A lysine near the C-terminus of the target stands out at this site: in the starting model, its long, positively charged side chain is surrounded by acidic and aromatic residues of the binder. The target is an enoyl-CoA hydratase/isomerase family protein from Planctomycetia, possibly a single domain of it, and the binder is a 121-residue nanobody. Every structure and every verdict on binding here is computed, and none is measured.

Target sequence: MKNIIEVRKDVPSGTIVINNPASSNALTAFGLVQLREALDDLHQEKNVRAVILTGSQHIFCSGTDLKQLQSSLDSEQMLSEHQDTELLAELLMAMLRFPKPIIAALNGPAIGSGLALALAADFIIATETATLQCPEIHRGLVPGLTLGLLDFRMGGSIAARFGLLGAAMTPTEGKQLGLVHDIVDEELVWARAHQLAVDLAHGSAQAQQMCKRLLNETIAERLETTLTLGAAMVAASRTTSHATEGINAYLEKRSPEWD

Starting nanobody: QVQLQESGGGLVQAGGSLRLSCAASRSINGFDDLNWYRQPPGMQRELVATIDIVDFTFYADSVKGRFTISRDRARNTVYLQMNSLKPEDTGVYYCNADGLPSILAGYKDYWGQGTQVTVSS

Predicted complex (target, then binder):
């Protein structure tokens, strides 16, 4: 299997690059395992004070490969797709509990579960083209992991607009709503994230770990329950006739028929 | 608000080629779908090709293998390369940008004015 996660160490930052361009940086079980290993590797590097998560080329992360999911809906391999959802939930919790700041450097769109990755980060730096997309409802699917994180980051009213409407957010809208820390030109997104890591390195690593734990762990019991239930809701949504129709319609570039 | 402007249409002999361009007034990198439609004389508008936000492409069966959709992200331009043109490819070609509803601004799609393609036998 080809490695799809690259690690770069430019202290005080450590960078994790999702580099799976054949699928537009979609998440696979192999990629999720490699992402977790990359986090552990960067945790062990004492001089790394913040982790930057980014994608290669023009997409941050496209989320679930809908073509692969379509094949699983028509086969007896649905259990392995359910396991992938659980792996993602575990990764998201590991990011929320990670003892160093995580900066999502959105080099391009963050879609579906790719949006969930961005929301699990502590900071979002975005290029002007990095839309934040929650399309699941249009595919007959449920954004079970993303909704919990949207509520956590932005409150239930905004989360409902994302999840129930199947909406997208521009980086400008994300900054207006307090989610996006800064917007920069495409060629500068890593450099801006690295500068934030430099700024973070001025502070106590131990105190930052304690602050992040306070922010996330004082409400993390609810988050862990929400993400666990969210993974179950994602899996359940994949078993419906509406998911089959929604995925097929998207891949055929037609309007879904929900009857 | 995005404005779309098509160019590159014209008269061409059967078997010939044309390249249509669709210039956008703003970035096209965030749209869910960038599409070419065509309206043959006396017929309804039909989808010809799509390139989506992750560069996945779709083609109508009638043009598959002959037409290629692409985009230049730096120039905010979508292209349709049309080869091996047939008289039945004649029509007005429209550029379209479509997407998910905006969280603040609601649902929007955008259409160009169209460019005429005429393929003579």
């Amino acid at each position: 299997m080809k490695n799809i996660i690259e690690v770069r160490k430019d202290v005080p930052s450590g960078t994790i690059v999702i580099n799976n361009p054949a699928s537009s940086n979609a998440l696979t079980a192999f990629g999720l395992v490699q992402l977790r290993e990359a986090l552990d590797d960067l945790h062990q590097e004492k001089n790394v004070r913040a982790v930057i998560l980014t994608g290669s080329q023009h997409i941050f992360c496209s989320g679930t490969d809908l073509k692969q999911l379509q094949s699983s809906l028509d086969s007896e391999q649905m259990l392995s797709e359910h396991q992938d959802t659980e792996l993602l939930a575990e990764l998201l919790m590991a990011m929320l509990r990670f003892p160093k700041p995580i900066i999502a450097a959105l080099n391009g769109p963050a879609i579906g579960s790719g949006l969930a990755l961005a929301l699990a980060a502590d900071f979002i730096i975005a290029t002007e083209t990095a839309t934040l997309q929650c399309p699941e409802i249009h595919r007959g699917l449920v954004p079970g992991l993303t909704l919990g994180l949207l509520d956590f980051r932005m409150g239930g009213s905004i989360a409902a607009r994302f999840g129930l409407l199947g909406a997208a957010m521009t980086p400008t809208e994300g900054k207006q709503l307090g989610l996006v820390h800064d917007i920069v030109d495409e060629e500068l997104v890593w450099a801006r994230a690295h500068q934030l890591a430099v700024d973070l390195a001025h502070g106590s690593a131990q105190a930052q770990q304690m602050c992040k734990r306070l922010l996330n762990e004082t409400i993390a019991e609810r988050l862990e329950t929400t993400l666990t239930l969210g993974a179950a809701m994602v899996a359940a949504s994949r078993t419906t006739s509406h998911a089959t129709e929604g995925i097929n319609a998207y891949l055929e570039k037609r309007s879904p028929e929900w009857d | 608000q995005v404005q779309l402007q098509e160019s590159g249409g014209g008269l061409v002999q059967a078997g010939g080629s044309l390249r249509l361009s669709c210039a956008a007034s703003r970035s096209i990198n965030g749209f869910d779908d960038l599409n070419w439609y065509r309206q043959p004389p006396g017929m309804q508008r039909e989808l010809v090709a799509t390139i989506d936000i992750v560069d996945f492409t779709f083609y109508a069966d009638s043009v598959k293998g002959r037409f290629t959709i692409s985009r230049d992200r730096a120039r905010n331009t979508v292209y349709l390369q049309m080869n091996s043109l047939k008289p039945e490819d004649t029509g007005v070609y429209y550029c379209n940008a479509d997407g998910l509803p905006s969280i603040l601004a609601g649902y929007k799609d955008y259409w160009g004015q169209g460019t005429q393609v005429t393929v003579s036998s």

Residues are numbered sequentially along each chain, without an antibody numbering scheme. The lysine is the target's K253, which lies against the nanobody's CDR2. CDR1 approaches the target's T129 and Q133, while CDR3 runs along the target's loop around A168 and the helices beside it. All mutations are in the nanobody, and each trial is compared with the parent sequence, meaning the best design up to that point.

Would T50L be likely to weaken the nanobody's hold on the target? Unlikely; the predicted hold stays about the same. T50, in CDR2, rests against the target's K253, and leucine does too, as suits a greasy side chain beside the hydrocarbon stem of a lysine. The salt bridge from the nanobody's D33 to K253 disappears, with no evident net cost. The parent sequence is unchanged.

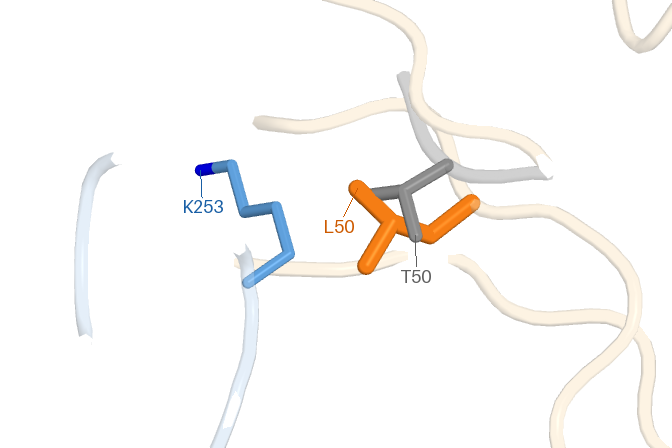
T50L beside the target's K253, with the old side chain in gray, the new one in orange and target residues in blue. Here and below, any dashes link polar atoms that lie close in one sampled model; the description keeps to bonds found in a majority of the models.

If D52S/S102N were the only difference from the parent sequence, would binding remain the same? No, it is predicted to decrease. D52, in CDR2, hydrogen bonds to the target's Y250 and forms a salt bridge with K253, whereas the short, uncharged serine only grazes Y250. In CDR3, S102 hydrogen bonds to the target's E173, but asparagine merely brushes that glutamate and nearby A167, A168 and T170. Both positions lose polar partners, so either could account for the decline, and neither mutation is kept.

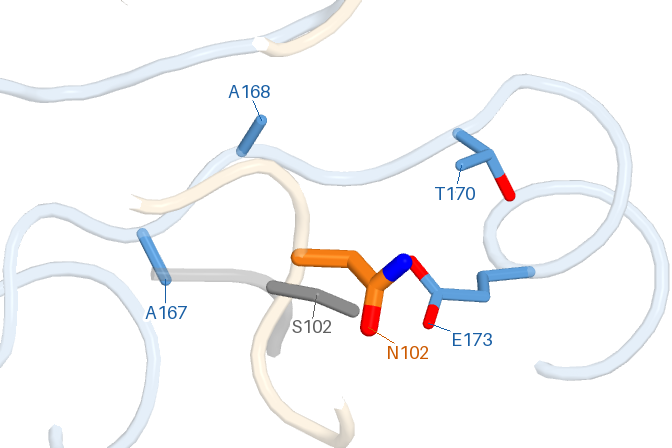
S102N with the target's A167, A168, T170 and E173.

Does the I53W/S102H variant show enhanced affinity over the parent sequence? No, its predicted affinity is greatly diminished. I53, in CDR2, nestles against the target's P109 and I111, a nonpolar surface well suited to isoleucine, and S102 supplies the hydrogen bond to the target's E173. The variant cannot be placed reliably on the target, so its contacts are unknown. Both replacements bring in bulky rings, and crowding at either position is a plausible cause. The pair is discarded.

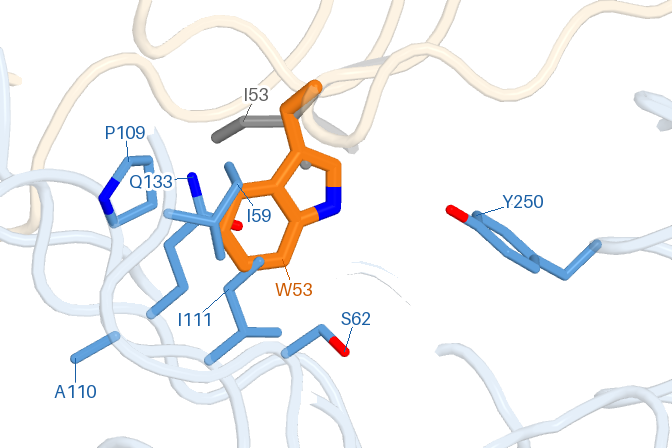
I53W, with the variant laid onto the earlier design's pose, among target residues including P109, I111, Q133 and Y250.

Is T50S likely to compromise the hold on the target? Probably not; the modelled hold is much as before. Serine lacks threonine's methyl group and makes only glancing contact with the target's K253. Since a larger and a smaller side chain both leave the result about level, the packing at position 50 seems to contribute little. T50 stays.

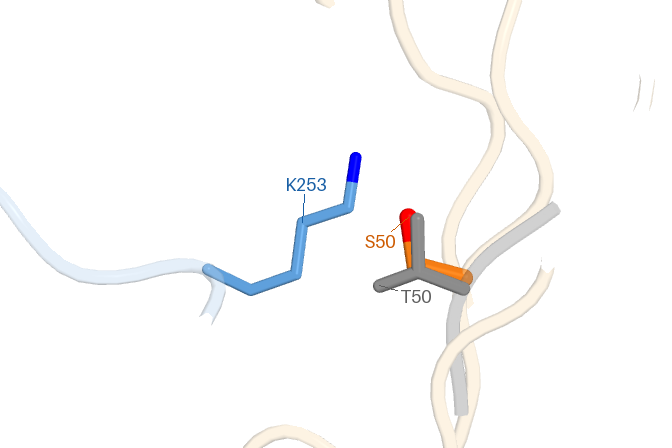
T50S next to the target's K253.

With F58N/P101T as the only change, would binding stay the same? No, it is expected to increase. F58, in CDR2, lies against the target's E252 and K253, and asparagine keeps only the contact with K253. P101, in CDR3, touches the target's L165 and shares a backbone hydrogen bond with A168, while threonine just skims A168 and T170.

The interface also shifts elsewhere. The nanobody's N29 gains a backbone hydrogen bond to the target's T131, I53 moves from P109 toward T131, and D52 settles against Y250. Its G30 loses a backbone hydrogen bond to Q133, and its V54 no longer leans on S24. A polar amide may suit the charged surroundings of position 58 better than a phenyl ring, but this trial cannot separate the two mutations. Both enter the new parent sequence.

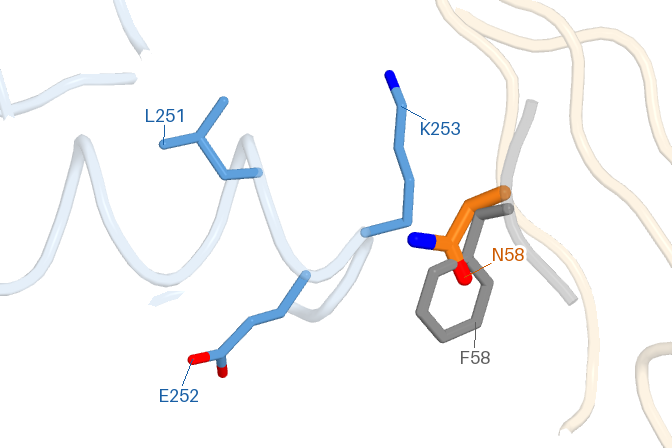
F58N alongside the target's L251, E252 and K253.

Does D52V/I53L enhance affinity relative to the parent sequence? No, the computed affinity falls sharply. D52 engages the target's Y250 and K253 through packing, hydrogen bonding and charge, and I53 now sits on the target's I111 and T131. No dependable model of the variant complex emerges. Valine can form neither the side-chain hydrogen bond nor the salt bridge, which fits the earlier decline when D52 was replaced, though leucine's different branching could also spoil the fit. Neither is carried forward.

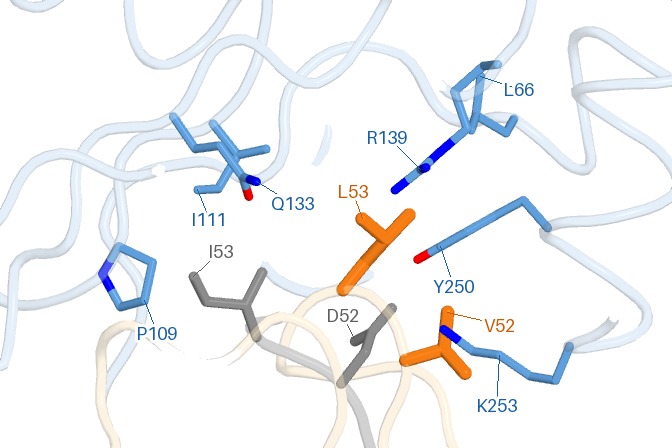
D52V/I53L, with the variant laid onto the earlier design's pose, near target residues including P109, I111, Y250 and K253.

Would A105Y be expected to loosen the nanobody's grip? Yes, the predictions point to a severe loss. A105, in CDR3, has no consistent contact with the target, yet with tyrosine there the binding pose becomes uncertain. Lost contacts do not explain this; the large ring may disturb the shape of the loop. Alanine remains.

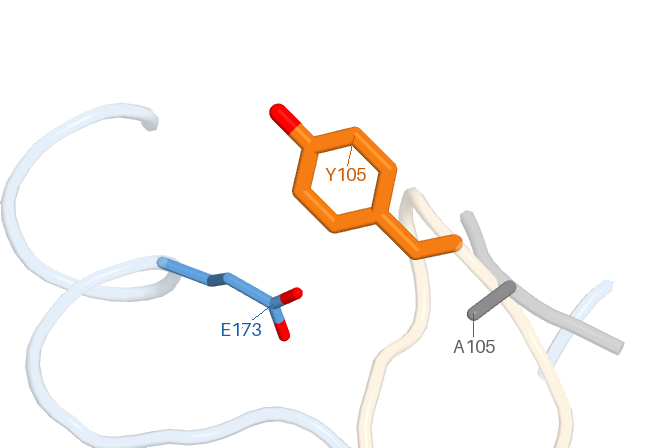
A105Y and the target's E173.

If L104Y alone distinguished a design from the parent sequence, would binding be unchanged? No, predicted binding increases. L104, in CDR3, only brushes the target's R161 and E173, whereas tyrosine rests firmly against E173. Its broad ring and polar tip probably suit this charged helical surface better than a purely aliphatic side chain does. As the only mutation in the trial, L104Y earns the credit and joins the parent sequence.

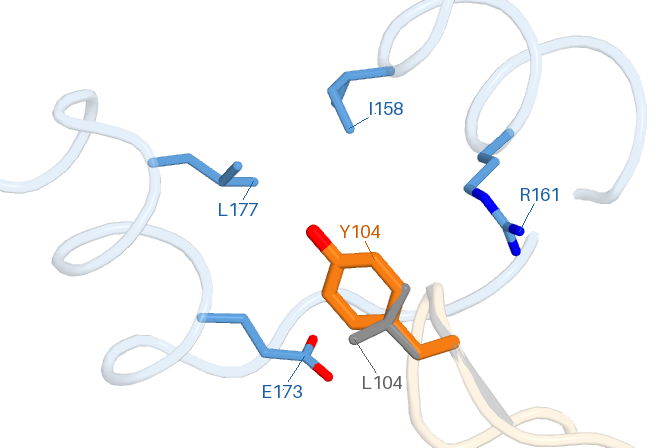
L104Y with the target's I158, R161, E173 and L177.

Does the I103K/Y104D variant have higher affinity than the parent sequence? No, far lower in the prediction. I103, in CDR3, fits among the target's I158, F162, M169 and R161, with backbone hydrogen bonds to R161 and A168, and Y104 covers the target's E173. Neither new residue keeps a stable contact. Lysine would bring charge into a largely hydrophobic patch beside an arginine, and aspartate would face a glutamate, so both look mismatched. New hydrogen bonds from the nanobody's N58 and S102 to the target backbone, at E252 and A168 respectively, do not compensate. The pair is dropped.

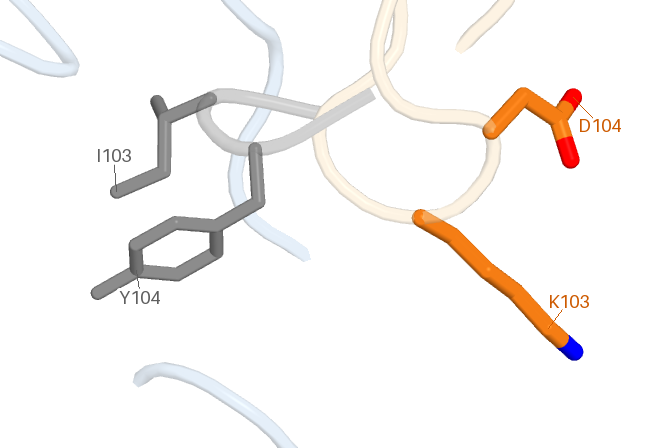
I103K/Y104D, with the old binder laid onto the new pose and no target residue close enough to be drawn.

Would N29S/G30R be likely to compromise the hold on the target? Yes, and by a wide margin in the model. At position 29, in CDR1, serine preserves asparagine's contact with the target's T129 and its backbone hydrogen bond to T131. G30 lightly touches the target's T131 and A168, and arginine lightly touches T170 instead. The nanobody's I53 regains the target's P109 as framework residue R73 loses it. These small shifts hardly explain so large a fall, although glycine may allow a backbone shape that arginine resists. The parent sequence stands.

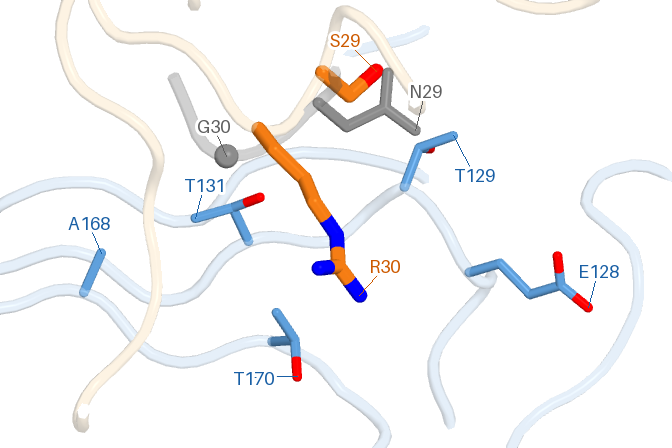
N29S/G30R near the target's E128, T129, T131, A168 and T170.

Were L100Y the sole difference, would binding remain the same? Yes, it is predicted to stay roughly level. L100, in CDR3, lies on the target's A167 and pairs its backbone with that of A168. Tyrosine keeps A167 and reaches the target's H138 and L165, but the backbone bond is gone. Elsewhere, the nanobody's I53, V54 and I103 gain contacts while its N29, D52 and R73 lose some. Gains and losses appear to cancel, and leucine is retained.

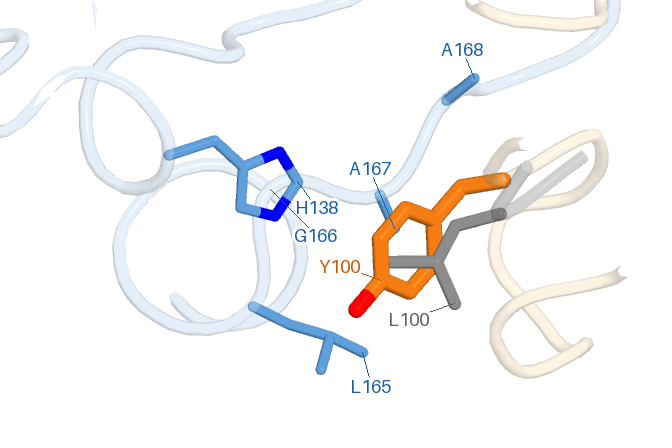
L100Y among the target's H138, L165, G166, A167 and A168.

Does A105S give enhanced affinity over the parent sequence? No, the modelled affinity is comparable. Like alanine, serine makes no lasting contact with the target. Set beside the tyrosine trial, this suggests that size matters more than polarity at position 105. The mutation is not adopted.

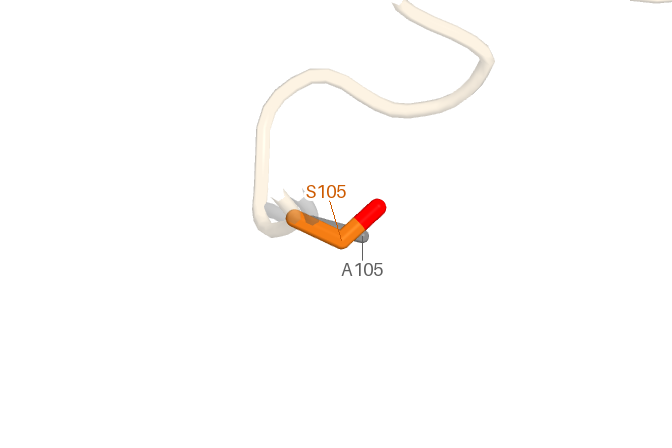
A105S, with no target residue close enough to be drawn.

Is I103P likely to weaken the nanobody's hold? Yes, the expected loss is large. Isoleucine fills the target's hydrophobic patch around F162 and M169 while its backbone bonds to R161 and A168, and the proline variant has no trustworthy pose. Proline has less reach, lacks a backbone NH and restricts the loop's geometry, so it could upset both kinds of interaction. I103 is kept.

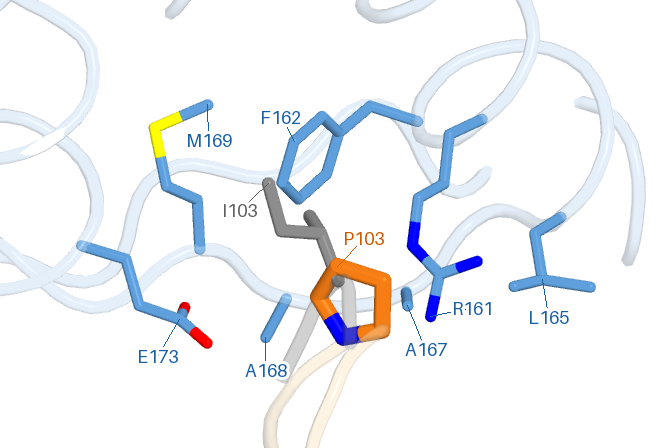
I103P with target residues including R161, F162, A168 and M169.

If T101P were the only change, would binding stay as it is? No, computed binding increases. This mutation restores the starting residue, and proline skims the target's A168 and T170 just as threonine does. The nanobody's I53 recovers contact with the target's P109, while its N29 loses contact with T129. Local contacts offer no clear explanation, but proline may stiffen CDR3 in a useful shape. The result also hints that F58N drove the earlier gain from F58N/P101T, although that pair was tested before Y104 was present. P101 returns to the parent sequence.

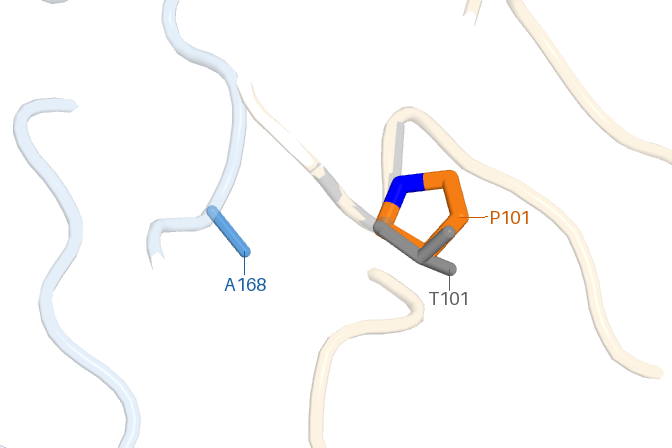
T101P beside the target's A168.

Does the N58I/I103P variant show greater affinity than the parent sequence? No, predicted affinity is diminished. N58 by now hydrogen bonds to the backbone of the target's L251, a bond isoleucine cannot make as it settles against E252 and K253. Proline at 103 touches the target's R161, F162 and A167, but loses M169 and the backbone bonds to R161 and A168. The nanobody's Y104 gains a hydrogen bond and packing with R161, while S102 loses its bond to E173 and I53 leaves P109. Given its earlier result, I103P could explain the decline, leaving the effect of N58I unresolved. Both are set aside.

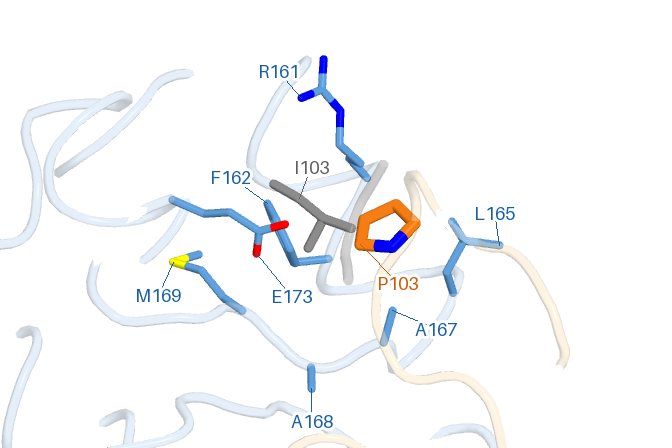
I103P among target residues including R161, F162, A167 and M169.

Would S102F be likely to compromise the hold on the target? Yes, the predicted hold weakens greatly. Serine's hydrogen bond to the target's E173 gives way to extensive packing on R161, A167, M169, E173 and L177, with backbone bonds to R161 and A168. Meanwhile, the nanobody's Y104 leaves E173 and its N58 loses the bond to L251. The ring may be forcing CDR3 to rearrange, crowding into the area that I103 uses. A broader set of contacts at one position need not improve the whole interface, and serine stays.

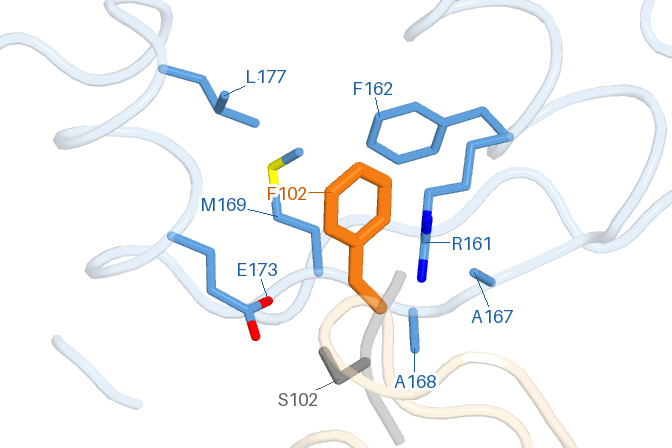
S102F with target residues including R161, A168, M169, E173 and L177.

Which design comes out best overall? It is the parent sequence established by T101P, which differs from the start only by F58N/L104Y. It is predicted to bind far better than the starting nanobody, and its interface is modelled with confidence.

Final nanobody: QVQLQESGGGLVQAGGSLRLSCAASRSINGFDDLNWYRQPPGMQRELVATIDIVDFTNYADSVKGRFTISRDRARNTVYLQMNSLKPEDTGVYYCNADGLPSIYAGYKDYWGQGTQVTVSS

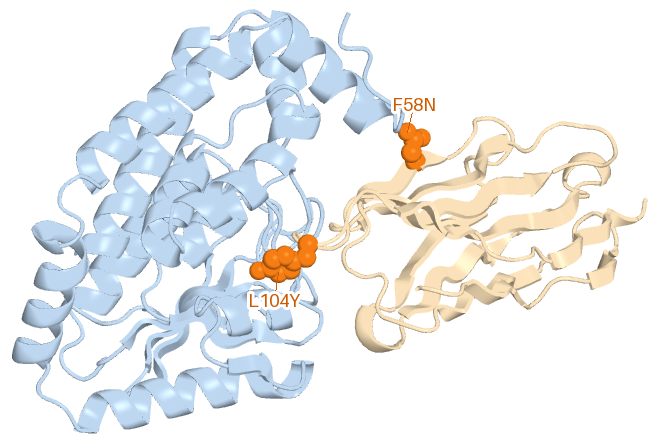
The whole final complex, with the target in pale blue, the binder in pale orange and the side chains that differ from the start as orange spheres.

What, then, does this target want from a binder? In CDR3, the predictions favor a branched hydrophobic residue at 103, here isoleucine, against the target's F162 and M169, with its backbone free to bond to R161 and A168. They favor a small hydrogen-bonding serine at 102 and a tyrosine at 104, both facing the target's E173, with proline at 101 and a small residue at 105.

In CDR2, they favor aspartate at 52 for the target's Y250 and K253, isoleucine at 53 on P109 and I111, and asparagine at 58 for the backbone of L251, though these preferences rest on paired mutations. Positions 50 and 100 tolerate the substitutions tried, with no predicted gain. The models argue against bulky rings at 102 or 105 and proline at 103. With less certainty about the individual culprit, they also disfavor charged residues at 103 and 104, removal of the acid at 52, and the CDR1 combination N29S/G30R.